# Interface mutations in a nanobody against a bacterial ABM domain-containing protein

The starting design was a 119-residue nanobody that sat against a mainly helical surface of a bacterial ABM domain-containing protein. All structures and binding effects were computed rather than measured, and may be mistaken.

Target sequence: MIALVVTINIKPGFKDQFMASMMGDARGSNNDEPGCLRFDVLQDNEDENQIHLYEIYKDDAAVEAHRNAPHYVKWREECKDWFATENVRRLATPVYPPPEKWEKRAPVD

Starting nanobody sequence: EVQLVESGGGLVQPGRSLTLSCAASGFTVSDYLMGWYRQAPGKQRELVAAIRKRYTSYADSVKGRFTISRDNAKNSIYLQMNSLRPEDTALYYCARIEFRRDDDLKFYWGQGTQVTVSS

The two are predicted to dock like this:
Amino acid sequence: MIALVVTINIKPGFKDQFMASMMGDARGSNNDEPGCLRFDVLQDNEDENQIHLYEIYKDDAAVEAHRNAPHYVKWREECKDWFATENVRRLATPVYPPPEKWEKRAPVD
Amino acid sequence: EVQLVESGGGLVQPGRSLTLSCAASGFTVSDYLMGWYRQAPGKQRELVAAIRKRYTSYADSVKGRFTISRDNAKNSIYLQMNSLRPEDTALYYCARIEFRRDDDLKFYWGQGTQVTVSS
Repeated sequence: MIALVVTINIKPGFKDQFMASMMGDARGSNNDEPGCLRFDVLQDNEDENQIHLYEIYKDDAAVEAHRNAPHYVKWREECKDWFATENVRRLATPVYPPPEKWEKRAPVD
Repeated sequence: EVQLVESGGGLVQPGRSLTLSCAASGFTVSDYLMGWYRQAPGKQRELVAAIRKRYTSYADSVKGRFTISRDNAKNSIYLQMNSLRPEDTALYYCARIEFRRDDDLKFYWGQGTQVTVSS
């Protein structure tokens, strides 16, 4: 089980467009990827142009499936010129709750 | 060797339809993320549609008008383009899209087929 924590700095002036595209990747990941257990989009409370992603995948194969999903490539292509900085990505291992307590989230609109 | 050969482009009037085809060789299309891109003069190449297994995605500008599909028996993908507009004028490319370790996408491109929508 793999946690991915991502911090994204959005180029000023592109927040609305970025967030609209981000919802497509989030919905696709949560709803269409059996191996994606969580995909949460979080607004930073101090920087309006910074968001954080909290993602949980079953295994390495599930991460690869996400990276090869049509909704992921759509998101990357739409947003490619709207990143202010390189995204900060941290791989982590879930410790609590323990892995056997994780269930895939139900589909969300 | 991976090869992609596009066909079906042409000159059409606004509101008409075209179907683009992409014949693949050297790999099985059903095993990969496949897509259509387009490039208008003076613009960057942009994603039009992508397909992997039963899932698809579309650029917002073409959603509802264009449909990507795959025929595994012919090892081909297609782009059905309905209600064509002058803004759809571009060189259309078939692509095999691959995940890379550094989170970059790697592309295998065809040569492209020209679509011209003239009013």

Residues are numbered sequentially along each chain, not by an antibody convention. Binder Leu33 of CDR1 and Ala50, Arg52, Tyr55 and Ser57 of CDR2 gathered around target Pro70. From the framework, Tyr37 and Leu47 lay against target Glu77, and Asp60 formed a salt bridge with target Lys74. In CDR3, Ile97 met target Val73, Phe99 rested on target Arg67, and Asp103 paired with target Arg67 and Arg76. Each mutant was compared with its parent, the best design up to that point.

1. The first mutant carried Y55L, which raised the predicted affinity relative to the parent. In CDR2, Tyr55 had lain against target Asp32 and Pro70 and hydrogen-bonded to the Asp32 backbone. Leucine gave up the hydrogen bond but touched both residues, suggesting that a compact aliphatic fit mattered more here. Y55L was carried forward.

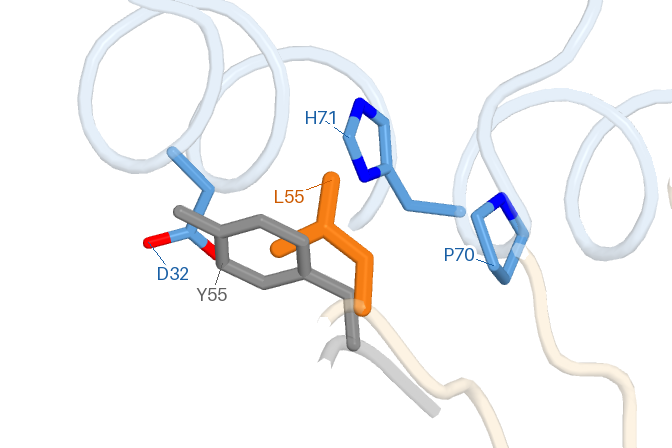
Y55L near target Asp32, Pro70 and His71, with the old side chain in gray, the new in orange and target residues in blue. The close-ups each come from a single predicted structure, whose polar contacts are dashed; some don't hold up in repeat predictions, and the text doesn't count them.

2. Given R52Y, binding was expected to be greatly improved. Both side chains at this CDR2 position contacted target Asn68 and Pro70. Aromatic rings often stack well on proline, so tyrosine may have suited this uncharged patch better than a flexible arginine with no salt bridge to the target. R52Y joined the parent.

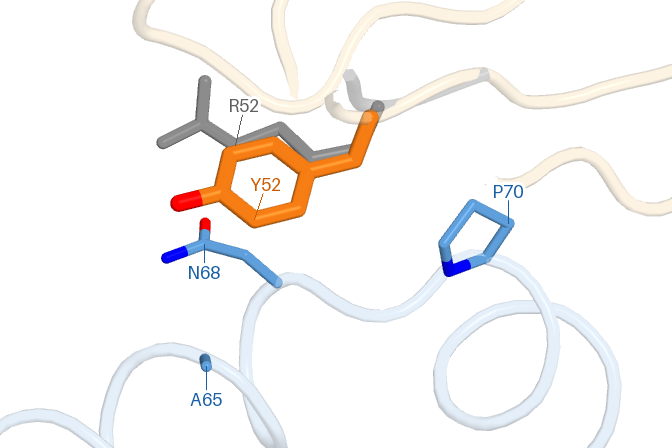
R52Y beside target Ala65, Asn68 and Pro70.

3. The L33S/L55Y mutant was predicted to bind far more weakly than the parent. Binder Leu33 had covered target Asn68, Pro70 and Val73, whereas serine reached only Asn68, hydrogen-bonding to its backbone. Tyr55 regained its bond to target Asp32 but reversed a favorable change. Lost hydrophobic contact in CDR1 probably added to that cost.

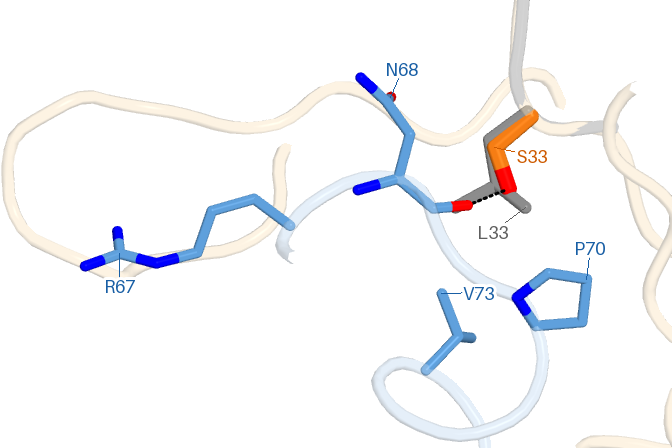
L33S with target Arg67, Asn68, Pro70 and Val73.

4. According to the model, L55F/R101M probably impaired recognition severely. Phe55 touched target Asp32 and Pro70 as leucine had, while Met101 in CDR3 grazed target Arg67, replacing an arginine without a stable contact. These contacts did not explain the loss, and neither mutation could be blamed alone.

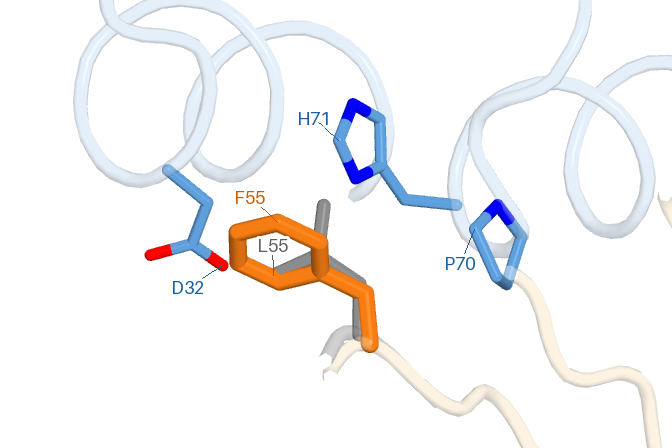
L55F near target Asp32, Pro70 and His71.

5. With S57K, the nanobody was expected to bind much less tightly. Ser57 in CDR2 had hydrogen-bonded to the backbone of target Pro70. Lysine still touched target Pro70 and Lys74 and also reached His71, but lost that bond. Placing a positive charge beside Lys74 may have been a further penalty.

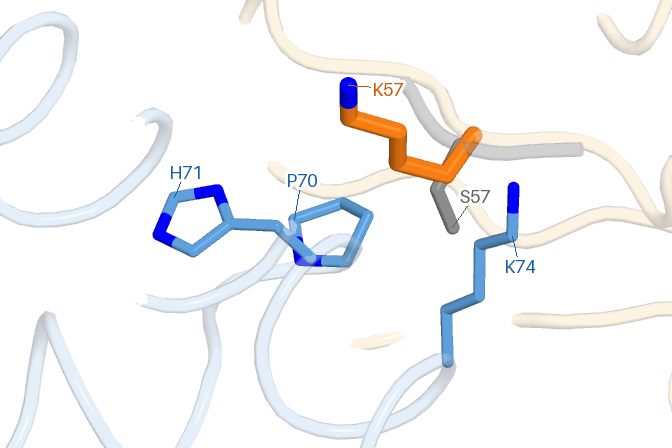
S57K beside target Pro70, His71 and Lys74.

6. In the A50I/D103Q mutant, the modelled association was far weaker than in the parent. Ala50 had touched only target Pro70. Isoleucine extended to Val73 and Lys74, and binder Leu105 reached target Glu77, but binder Leu33 lost Pro70 and binder Leu47 lost Val73 and Glu77. Gln103 kept a backbone hydrogen bond to target Arg76 without the parent's salt bridges to Arg76 and Arg89. Crowding, lost charge pairing or both could have been responsible.

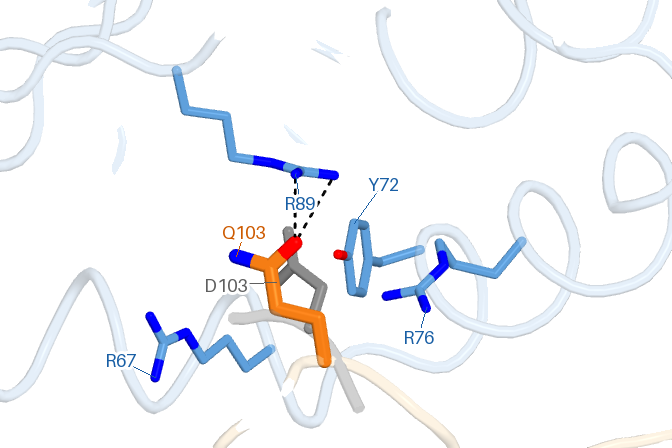
D103Q with target Arg67, Tyr72, Arg76 and Arg89.

7. The next mutant carried R100S/D103F in CDR3, which raised the predicted affinity. Phe103 exchanged the aspartate's salt bridges for contact with target Leu4, Arg67, Tyr72 and Arg89, keeping the backbone bond to Arg76. Arginines can accommodate an aromatic face as well as a counter-charge, which may explain the gain. Ser100 brushed target Arg67, where Arg100 had had no stable partner, and removing a positive charge near this basic patch may also have helped. Both mutations were retained, their contributions unseparated.

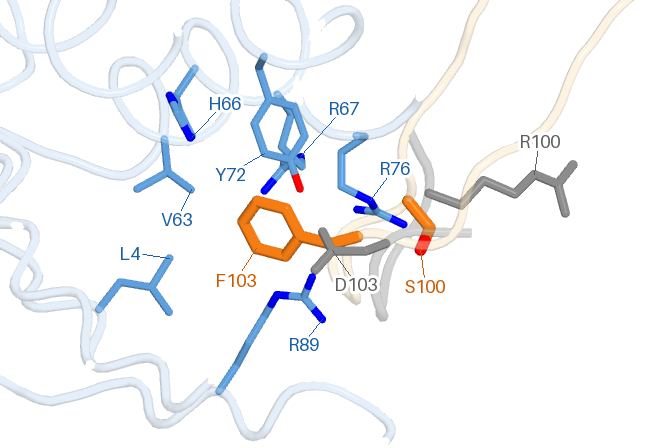
R100S/D103F with target Leu4, Arg67, Tyr72, Arg76 and Arg89.

8. Given S100T, binding was expected to be essentially unaltered. Like serine, threonine only skimmed target Arg67, so its extra methyl group apparently had little to engage. The parent kept Ser100.

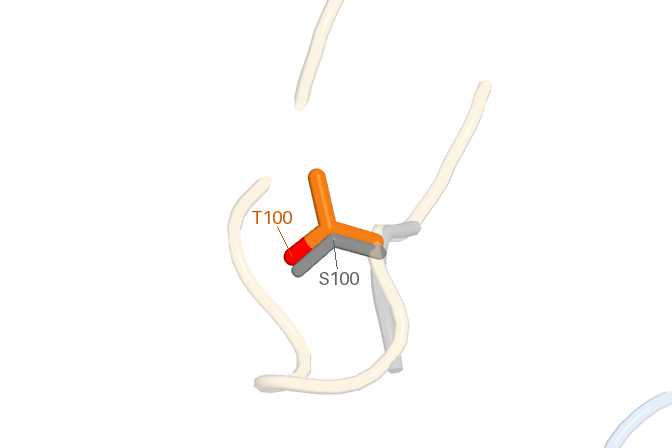
S100T, with no target residue close enough to be drawn.

9. The A50K mutant was computed to bind far more weakly than the parent. It could not be placed reliably on the target, so its contacts were unknown. A long, charged side chain was presumably hard to accommodate where alanine had sat against target Pro70.

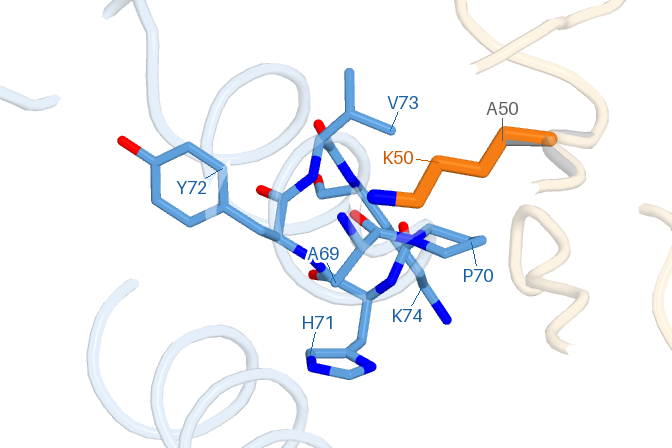
A50K laid onto the parent's pose, with target residues Ala69 to Lys74.

10. According to the model, A50M probably impaired recognition greatly. Methionine reached beyond target Pro70 to Val73 and Lys74, but binder Leu33 lost target Asn68, and binder Leu47 lost target Val73 and Glu77. Even a flexible, uncharged side chain seemed to wedge its neighbors away from the helix.

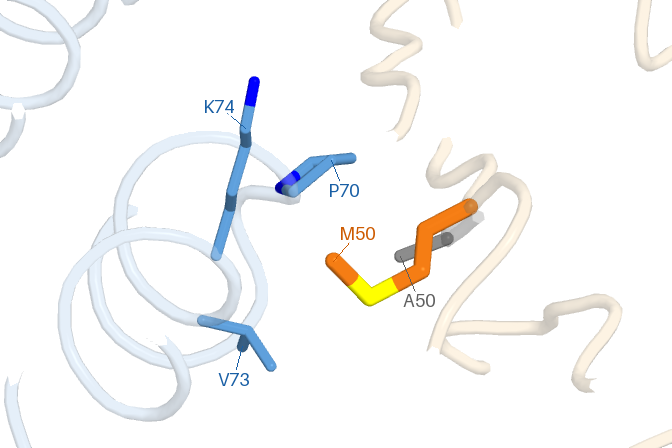
A50M against target Pro70, Val73 and Lys74.

11. With Y58H/F103V, the nanobody was expected to bind much less tightly. Position 58 in CDR2 and position 103 kept their backbone hydrogen bonds to target Lys74 and Arg76, respectively. However, valine lost the ring's contacts with target Leu4, Arg67, Tyr72 and Arg89, and binder Tyr37 lost a hydrogen bond to target Glu77. The missing ring was a plausible cause, although histidine could have contributed.

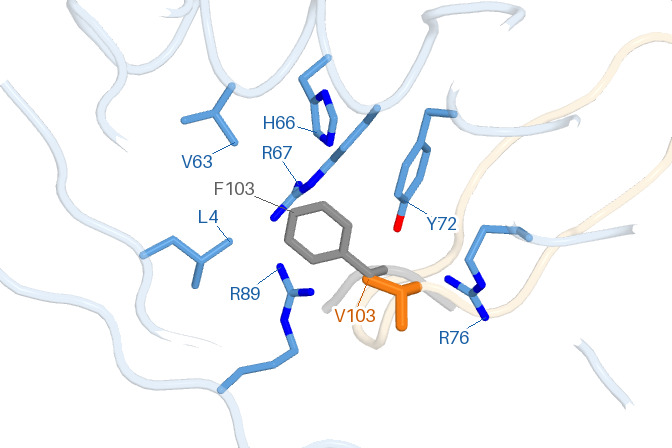
F103V with target Leu4, Arg67, Tyr72, Arg76 and Arg89.

12. In the A50V mutant, the computed interaction was far weaker than in the parent. Valine added target Val73 to alanine's contact with Pro70. Meanwhile, binder Leu33 left Pro70, and binder Ser57 lost both its hydrogen bond to Pro70 and its contact with target Lys74. Even this modest enlargement appeared to exceed the available space.

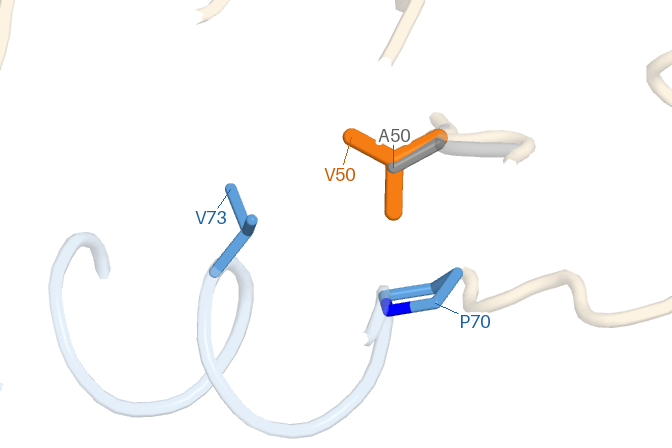
A50V beside target Pro70 and Val73.

13. Another mutant carried F103Y, which neither raised nor lowered the predicted affinity appreciably. Tyrosine no longer touched target Leu4, but preserved the contacts with Arg67, Tyr72 and Arg89 and the backbone bond to Arg76. The shared ring seemed sufficient, with no net benefit from the hydroxyl. Phe103 was kept.

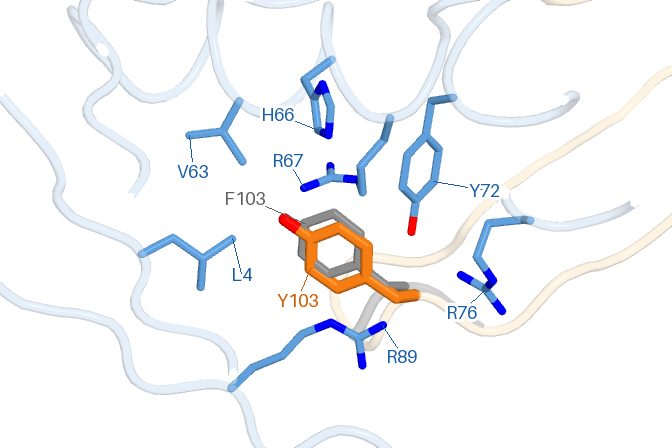
F103Y near target Leu4, Arg67, Tyr72, Arg76 and Arg89.

14. Given F99D, binding was expected to be diminished. In the parent's CDR3, Phe99 had spanned target Arg67, Tyr72, Val73 and Arg76. Aspartate formed a salt bridge with Arg67 and a hydrogen bond to Tyr72, but left Val73 and Arg76. Binder Phe103 also lost target Leu4, while binder Leu105 gained target Glu77. The new polar bonds apparently did not repay the loss of broad aromatic contact.

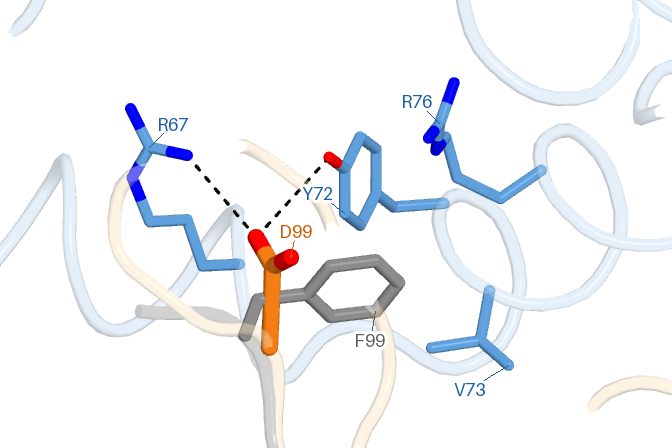
F99D with target Arg67, Tyr72, Val73 and Arg76.

15. The A50Y/F103W mutant was predicted to bind far more weakly than the parent. Tyr50 spread from target Pro70 onto Val73 and Lys74, and Trp103 retained phenylalanine's contacts except target Leu4. Binder Leu105 gained target Val73 as binder Leu47 lost it, Leu33 lost target Asn68, and Ser57 lost its hydrogen bond to target Pro70. This resembled the disruption seen with other enlargements at position 50, though tryptophan's effect was not isolated.

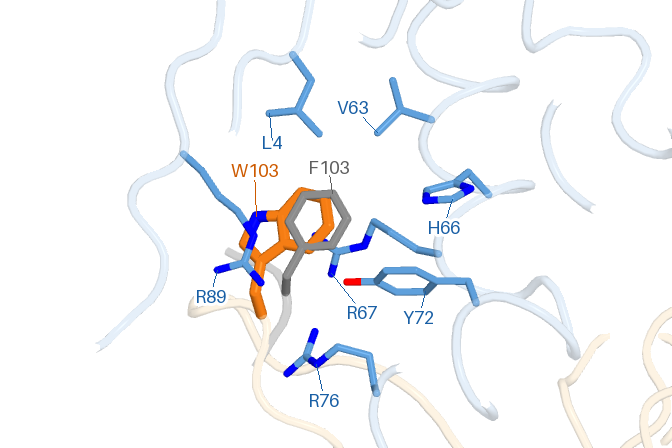
F103W beside target Leu4, Arg67, Tyr72, Arg76 and Arg89.

16. According to the model, Y58W probably left recognition intact. Both residues hydrogen-bonded to target Lys74 through their own backbone, an interaction that need not depend on ring size. The parent was unchanged.

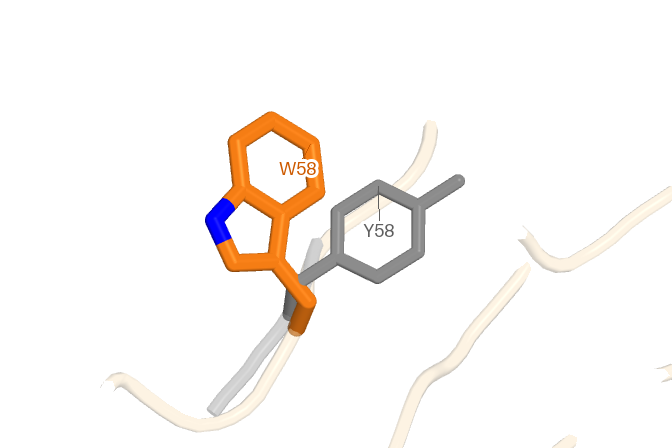
Y58W, with no target residue near enough to be shown.

17. With Y58F, the nanobody was expected to bind about as tightly as the parent. The backbone bond to target Lys74 again persisted, suggesting that the tyrosine hydroxyl was dispensable. Tyr58 was retained.

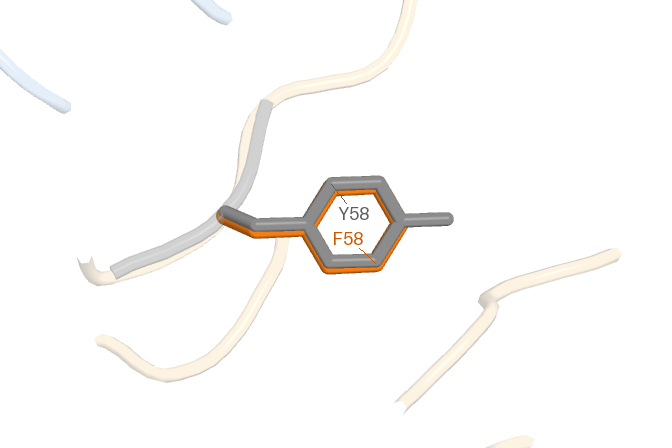
Y58F, with no target residue within drawing distance.

The best design overall was R52Y/Y55L/R100S/D103F. Its interface was modelled with confidence, and it was predicted to bind far better than the starting nanobody.

Final sequence: EVQLVESGGGLVQPGRSLTLSCAASGFTVSDYLMGWYRQAPGKQRELVAAIYKRLTSYADSVKGRFTISRDNAKNSIYLQMNSLRPEDTALYYCARIEFSRDFDLKFYWGQGTQVTVSS

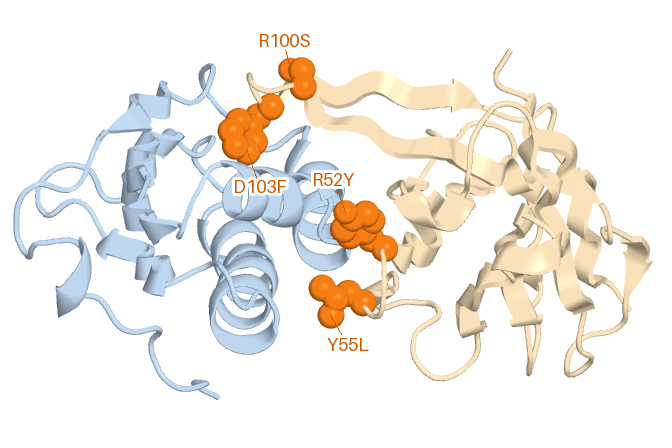
The final complex, with the target in pale blue, the binder in pale orange and side chains that differ from the start as orange spheres.

Around target Pro70, the predictions favored a close, uncharged fit, with tyrosine at binder position 52, leucine at 55 and probably 33, and a small hydrogen-bonding serine at 57. Position 50 appeared to need alanine's small size, since every mutant that enlarged it fared far worse. Binder Tyr37, Leu47, Asp60 and Ile97 completed the contact along target Val73, Lys74 and Glu77, but were not varied.

Against target Arg67, Tyr72, Arg76 and Arg89, the favored designs carried aromatic rings, namely phenylalanine at binder position 99 and phenylalanine or tyrosine at 103. Position 58 accepted tyrosine, phenylalanine or tryptophan, and position 100 serine or threonine. The predictions argued against bulk at 50, lysine at 57, and exchanging the ring at 99 for an acid, however attractive the neighboring target arginines might make one seem.